The target was a clostridial 2-dehydro-3-deoxyphosphogluconate aldolase/4-hydroxy-2-oxoglutarate aldolase, an enzyme that cleaves keto acids to release pyruvate. Its binding site was formed mostly by loops, with some helical and strand residues, and mixed hydrophobic patches with charged side chains and exposed backbone. The binder was a 68-residue helical miniprotein.

Target sequence: MIKMKVLNALKSCKIVAVVRGETKEVGIEISESCIKGNVKAIEVAYTNKFANDIIEELSEKYAKDDEVVIGAGTVLDSETARMAILRGAKYIVSPSFSEETAKLCNRYNIPYIPGVMTITEIVTAYESGVDIVKVFPGSAFGQGYIKSIKGPLPYANIMVTGGVNLDNIDSWANTDVDLVGIGGELNKLGELGKFDEIEAICNQYVDKFNKARSI

Starting binder: SSAEEADLEEDLEELIIIYAALRKGLEKMEEEGNDDKKLRDKILFRMKRIVRFMKETAEKLIKVMAAQ

The two are predicted to dock like this:
């Protein structure tokens, strides 16, 4: 999948499921349940020691479905980014900006989504060819921070994670945010084996987000 | 709620990971003799903000647990 197609698919998905799980099988089941629930952007976290295997299996399973985008999260260095890309990850999410990771992602034509906290950090990331930046935790910065960024940088693409839930996703959708990340509730349900509930809740996230964006 | 508790727990876990990565970045600079003051100050500033976010997230988590 070409970088431009990945970026378009991410922005079309609007909601990213951050997947952890204690085992490979749970991580895959959470991801599949999210996709069935119409949350089709999956970010497999490298806090899971099975992340490589989960990324590989999901990438193979959904290789012909251009609506599903499999990426890697909690990628702390370029070595981990290279491993994730080799296993089929189509985008790389990190908690902070790394110039070396940005160069590697550019080398392989892969979207890099680094965490940022200031306008200066956003500009630095943008100068390195980054297209989307991550703001975390959303609950600490607040919905108003999106306007604070997009005022001076109206072309910035922003993903917010942390503190996004069913109760407030409509308020996030009413900002100019490009993507939101969800995960904690879904991962807890997955650890309990409640995969049908993951599918149902994902449908609710999508429905609420879309309703808030339409009049 | 258990959903809110799970979300706050995951947020706190991610903040701890960010702090550890920033701390390792400072250690690597010291080991390599890197004296880039601007980079060091950016890392320290970000670490201070992460600690504040950890405190806030932990306080919310305790309140949610106490309300149940």

All structures and effects on binding described here came from prediction, and none was measured. In the starting model, the binder's first helix ran from target Glu185 and Lys188 past Arg20 and Phe136 to Leu76, while its second helix lay against target Met117, Glu121 and Phe141. Every substitution was in the binder, and each mutant was built on and compared with the baseline, the best design up to that point.

## Positions 7 and 13

Changing Asp7 to Asn and Glu13 to Lys was predicted to be beneficial, and this mutant became the baseline. Asn7 kept the hydrogen bonds that Asp7 had made to the backbone of target Gly184 and Glu185. Position 13 had no stable contact before or after. Removing a negative charge beside target Glu185 may have helped, but the contacts themselves did not explain the gain.

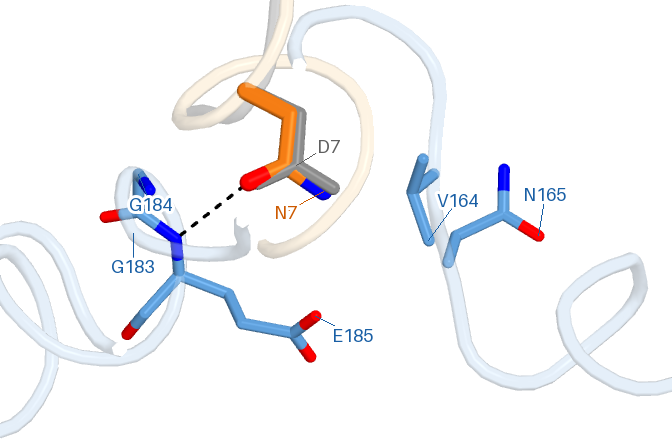
Asp7 to Asn near target Gly184 and Glu185, with the old side chain in gray, the new one in orange and target residues in blue. Only one of the repeated predictions is pictured each time, with dashes for its possible hydrogen bonds; the description keeps to bonds found in a majority of the models.

## Positions 3, 14 and 46

With Ala3 to Lys, Glu14 to Val and Arg46 to Met, predicted affinity decreased sharply, and the mutant could not be placed reliably on the target. In the baseline, Ala3 had touched target Glu185, Glu14 had paired with Lys134 and lain against Phe136, and Arg46 had contacted Met117 and paired with Glu121. Neither valine nor methionine could form those salt bridges, although the blame could not be assigned to any one substitution.

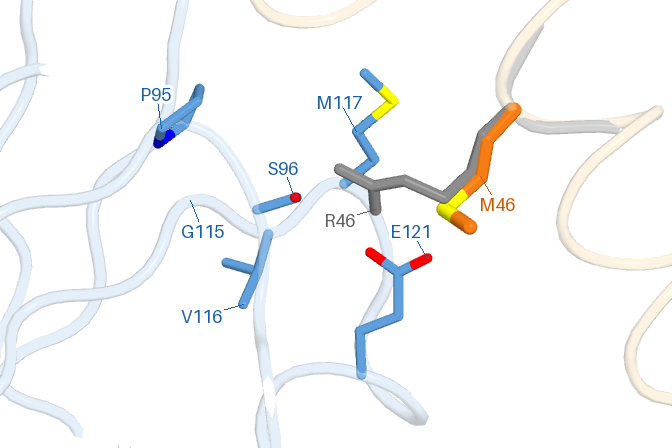
Arg46 to Met, overlaid on the earlier design's pose, near target Ser96, Met117 and Glu121.

## Positions 7 and 11

Asn7 to Lys together with Asp11 to Glu was predicted to be strongly deleterious, and gave no trustworthy binding mode. Asn7 had hydrogen-bonded to the target backbone at Gly184 and Glu185, and Asp11 had sat against target Phe136 and Gly162. Both replacements were longer, so they may have fitted poorly where the helix approached the target's main chain.

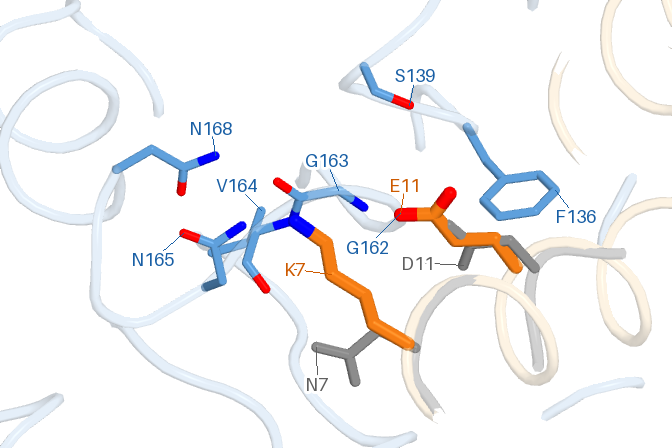
Asn7 to Lys and Asp11 to Glu, overlaid on the earlier design's pose, near target Phe136, Gly162, Gly163 and Asn165.

## Positions 10 and 21

The mutant carrying Glu10 to Trp and Ala21 to Asn was predicted to bind more tightly, and both substitutions were carried forward. Glu10 had formed a salt bridge with target Arg20 and hydrogen bonds to Asn187 and the Gly184 backbone. Trp10 traded these for a broad contact with target Val18, Arg20, Gly183, Gly184 and Asn187, and its backbone hydrogen-bonded to Arg20. Glycines leave room for a flat ring, which plausibly suited tryptophan.

Asn21 also rested against target Leu76, which Ala21 had only grazed. The predicted gain came even though binder Asn7 lost its bond to Gly184 and binder Ile17 lost contact with Thr74 and Leu76.

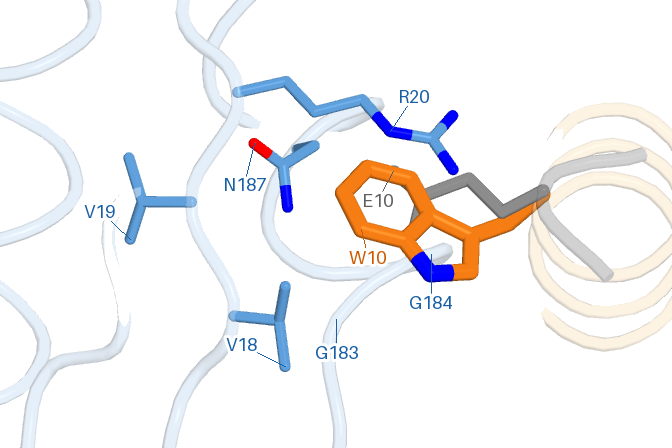
Glu10 to Trp among target Val18, Arg20, Gly183, Gly184 and Asn187.

## Positions 3, 18 and 21

Combining Ala3 to Arg, Ile18 to Val and Asn21 to Pro lowered predicted affinity, so the baseline stood. Arg3 added a salt bridge with target Glu185 and reached Ile201. However, the shorter Val18 kept target Pro95 but lost Phe136, and Pro21 only brushed Leu76. Proline lacks the amide hydrogen that a helix needs, so distortion of the first helix may have outweighed the new charge pair.

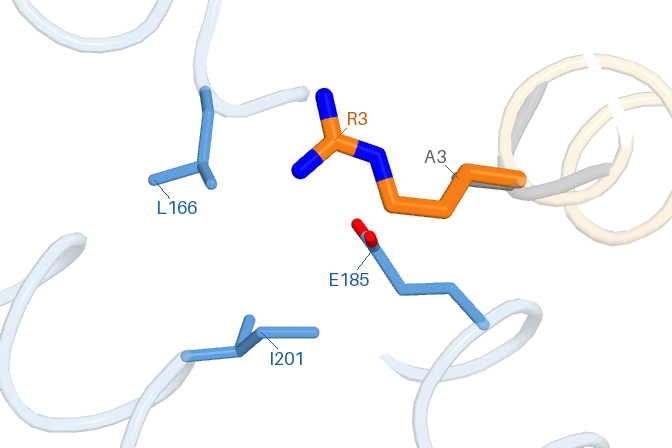
Ala3 to Arg near target Leu166, Glu185 and Ile201.

## Positions 6, 46 and 53

Ala6 to Lys, Arg46 to Lys and Phe53 to Tyr were together predicted to weaken binding greatly, leaving the binder's position uncertain. Ala6 had lain against target Lys188, where a lysine could be repelled. Phe53 had covered target Pro137, Ala140 and Phe141, a nonpolar patch that might not accommodate a hydroxyl. Lys46 preserved the charge with which Arg46 had paired with target Glu121. Without a dependable model, these effects could not be separated.

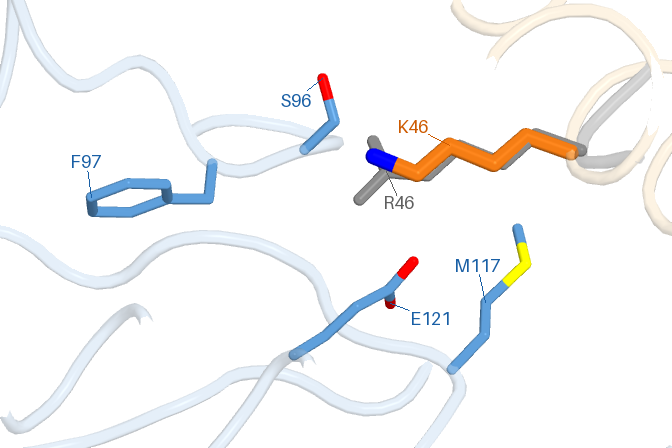
Arg46 to Lys, overlaid on the earlier design's pose, near target Ser96, Met117 and Glu121.

## Positions 18 and 49

The pair Ile18 to Leu and Arg49 to Met was predicted to be neutral and was not adopted. Leu18 stayed on target Pro95 but lost Phe136. Arg49 had hydrogen-bonded to the backbone of target Met117 and lain against Met117 and Phe141, whereas Met49 only skimmed Met117. Binder Lys13 also came close to the like-charged target Arg20, and binder Arg46 settled against Glu121. The lost contacts were apparently either dispensable or offset.

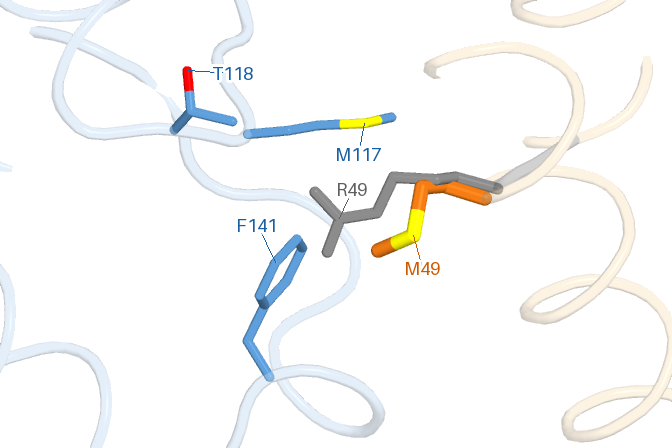
Arg49 to Met near target Met117, Thr118 and Phe141.

## Positions 13, 18 and 46

With Lys13 to Glu, Ile18 to Leu and Arg46 to Gln, predicted affinity increased, and this mutant became the baseline. Restoring the original glutamate at 13 replaced a marginal approach to target Arg20 with a salt bridge. Arg20 was no longer paired with position 10, which may explain why an acid now suited this spot. Leu18 again kept target Pro95 and lost Phe136, while Gln46 kept Met117 and gave up the Glu121 salt bridge.

Elsewhere in the binder, Lys42 reached target Glu121, Ile17 regained Thr74 and Asn21 hydrogen-bonded to Ser96, though Asp11 left Phe136. The benefit could be credited only to the three substitutions together.

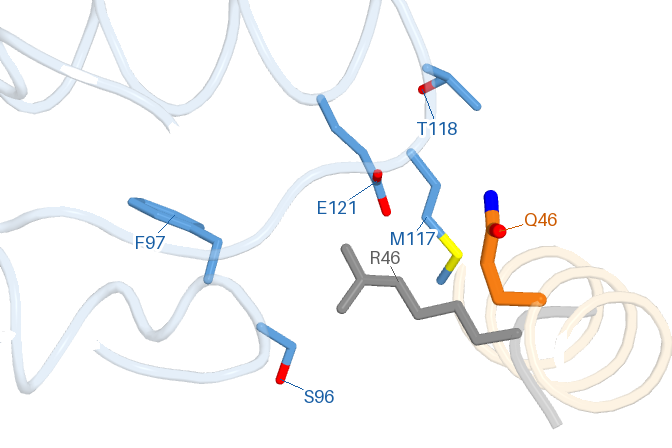
Arg46 to Gln near target Ser96, Met117, Thr118 and Glu121.

## Positions 24 and 42

Lys24 to Arg with Lys42 to Gln left predicted affinity essentially unchanged, and the baseline was retained. Lys24 had made no lasting contact, and Arg24 just grazed target Leu76. Gln42 lost the contact that Lys42 had made with target Glu121. Both positions seemed peripheral.

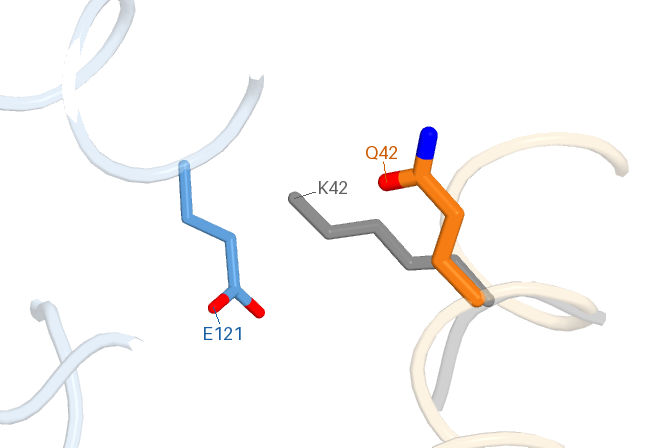
Lys42 to Gln near target Glu121.

## Positions 13 and 17

Substituting Glu13 to Asp and Ile17 to Ala was predicted to be highly deleterious. Asp13 still paired with target Arg20, but Ala17 no longer reached Thr74. That lost packing may have mattered, although an earlier mutant had improved without it. Aspartate also favors helices less than glutamate does, so the contacts may have told only part of the story.

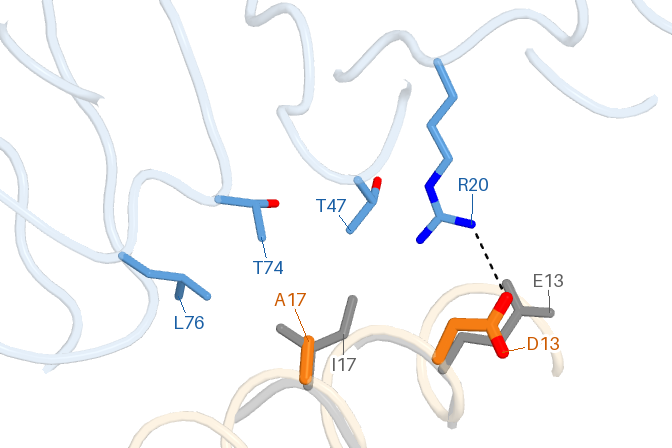
Glu13 to Asp and Ile17 to Ala near target Arg20, Thr47, Thr74 and Leu76.

## Positions 3, 10 and 18

A mutant with Ala3 to Glu, Trp10 to Glu and Leu18 to Ala was predicted to bind much more weakly. Glu10 recovered its original salt bridge with target Arg20 and its hydrogen bonds to Gly184 and Asn187, but lacked the ring's contacts with Val18 and Gly183. Glu3 sat against the like-charged target Glu185, and Ala18 still touched Pro95.

Binder Glu14 switched from target Arg20 to Lys134, Leu15 lost Pro137 and Asn21 lost its bond to Ser96. Renewed contacts from binder Asn7 and Asp11 did not compensate. The result was consistent with a preference for tryptophan at 10, without isolating it.

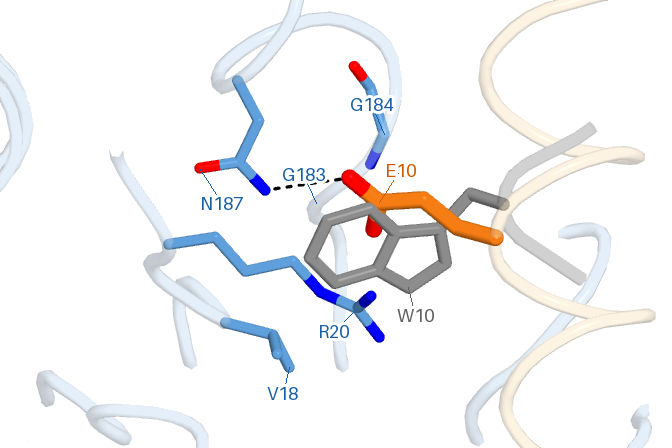
Trp10 to Glu among target Val18, Arg20, Gly183, Gly184 and Asn187.

## Positions 14, 17 and 49

Predicted affinity fell steeply with Glu14 to Lys, Ile17 to Leu and Arg49 to Gln, and no reliable complex emerged. Glu14 had paired with target Arg20 and touched Phe136, so lysine would have brought positive charge to an already basic spot. Ile17 had contacted target Thr74, and Arg49 had engaged Met117 and Phe141. Because methionine had been tolerated at 49 and leucine was a conservative change at 17, the charge reversal was the likeliest cause.

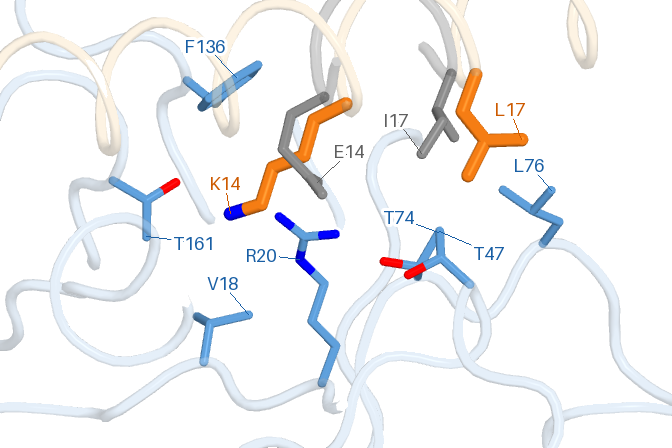
Glu14 to Lys and Ile17 to Leu, overlaid on the earlier design's pose, near target Arg20, Thr74 and Phe136.

## Positions 13, 15 and 53

The combination of Glu13 to Asp, Leu15 to Phe and Phe53 to Val was predicted to be markedly deleterious. Asp13 kept the salt bridge to target Arg20, Phe15 kept Phe136 and Pro137, and binder Leu18 gained Phe136. The clear loss was at 53, where valine touched target Ala140 but no longer Pro137 or Phe141. Uncovering this hydrophobic patch probably contributed, though Asp13 could also have carried a cost.

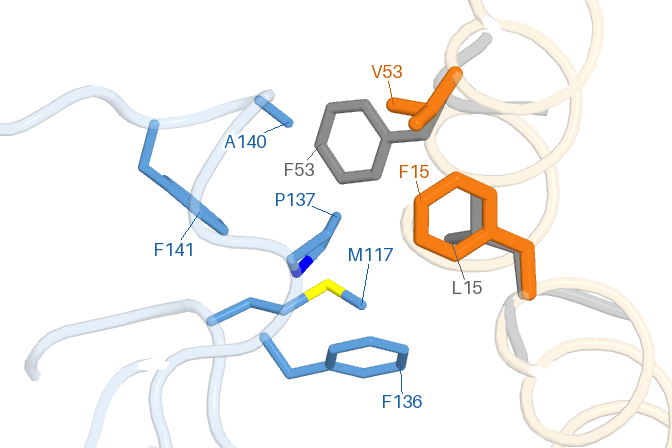
Phe53 to Val and Leu15 to Phe near target Phe136, Pro137, Ala140 and Phe141.

## Positions 17 and 53

Ile17 to Glu with Phe53 to Ile produced a large decrease in predicted affinity. Glu17 made only glancing contact with target Thr47 and Thr74, and binder Glu14 lost its salt bridge to Arg20. Ile53 retained target Pro137 and Ala140 but, like valine, fell short of Phe141. This suggested that a smaller aliphatic side chain was a poor replacement for the ring.

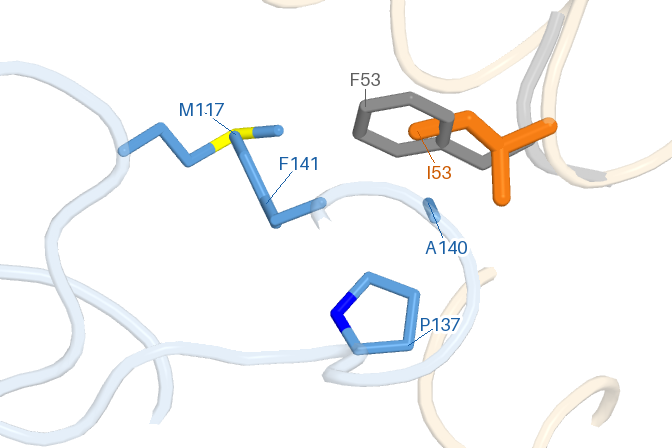
Phe53 to Ile near target Met117, Pro137, Ala140 and Phe141.

## Positions 6, 13 and 14

The mutant with Ala6 to Asp, Glu13 to Val and Glu14 to Tyr was predicted to bind far more weakly and could not be positioned with any certainty. It removed both glutamates that had paired with target Arg20. Asp6 might have complemented target Lys188, which Ala6 had touched, but any such benefit was evidently insufficient.

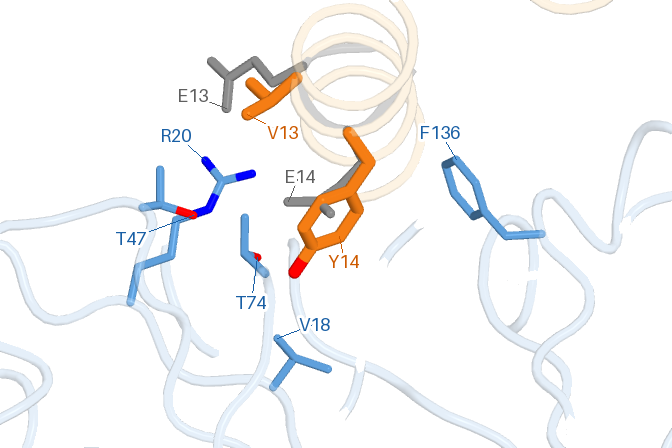
Glu14 to Tyr and Glu13 to Val, overlaid on the earlier design's pose, near target Arg20, Thr74 and Phe136.

## Positions 6 and 15

Ala6 to Phe and Leu15 to Glu were jointly predicted to be strongly deleterious. Phe6 touched target Lys188 as alanine had, gaining no new partner. Glu15 kept target Phe136 but lost Pro137, and binder Ile50 lost Met117. Placing a carboxylate against this nonpolar surface was a plausible cause.

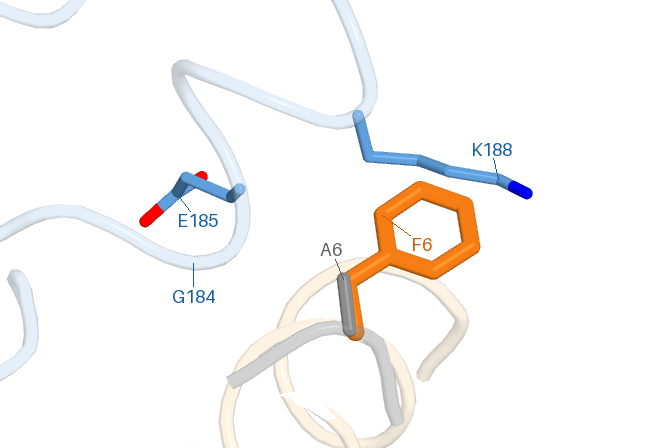
Ala6 to Phe near target Gly184, Glu185 and Lys188.

## The resulting design

The best design was the baseline established by Lys13 to Glu, Ile18 to Leu and Arg46 to Gln. It differed from the start by Asp7 to Asn, Glu10 to Trp, Ile18 to Leu, Ala21 to Asn and Arg46 to Gln. It was predicted to bind much more tightly than the starting binder, with a confidently modelled interface.

Final binder: SSAEEANLEWDLEELIILYANLRKGLEKMEEEGNDDKKLRDKILFQMKRIVRFMKETAEKLIKVMAAQ

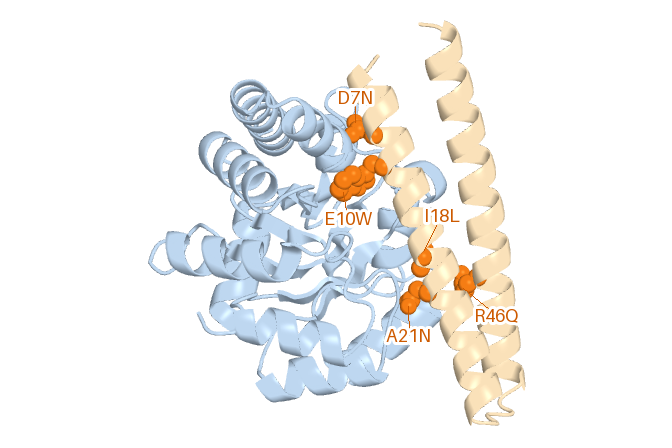
The whole final complex, with the target in pale blue, the binder in pale orange and side chains that differ from the start as orange spheres.

## What the predictions favored

Because substitutions always came in groups, these preferences were inferences. On the binder's first helix, the predictions favored tryptophan at 10 over target Val18, Gly183 and Gly184, with glutamates at 13 and 14 beside target Arg20. Compact residues suited the approach to the target backbone: alanine at 6, asparagine at 7 by Glu185, and aspartate at 11 by Gly162 and Gly163. Leu15, Ile17 and Leu18 supplied aliphatic packing against target Phe136 and Pro137, Thr74, and Pro95 respectively, while Asn21 reached Leu76 and Ser96.

On the second helix, they favored phenylalanine at 53 across target Pro137, Ala140 and Phe141, with Gln46 and Ile50 against Met117. Binder positions 24, 42 and 49 appeared more forgiving, and a salt bridge to target Glu121 was not required. The changes to avoid, all seen in mutants with lower predicted affinity, were replacing Glu14 or Phe53, lengthening the side chains at 6, 7 and 11, putting acids at 15 or 17, shrinking 17 or 18, and introducing proline into the first helix.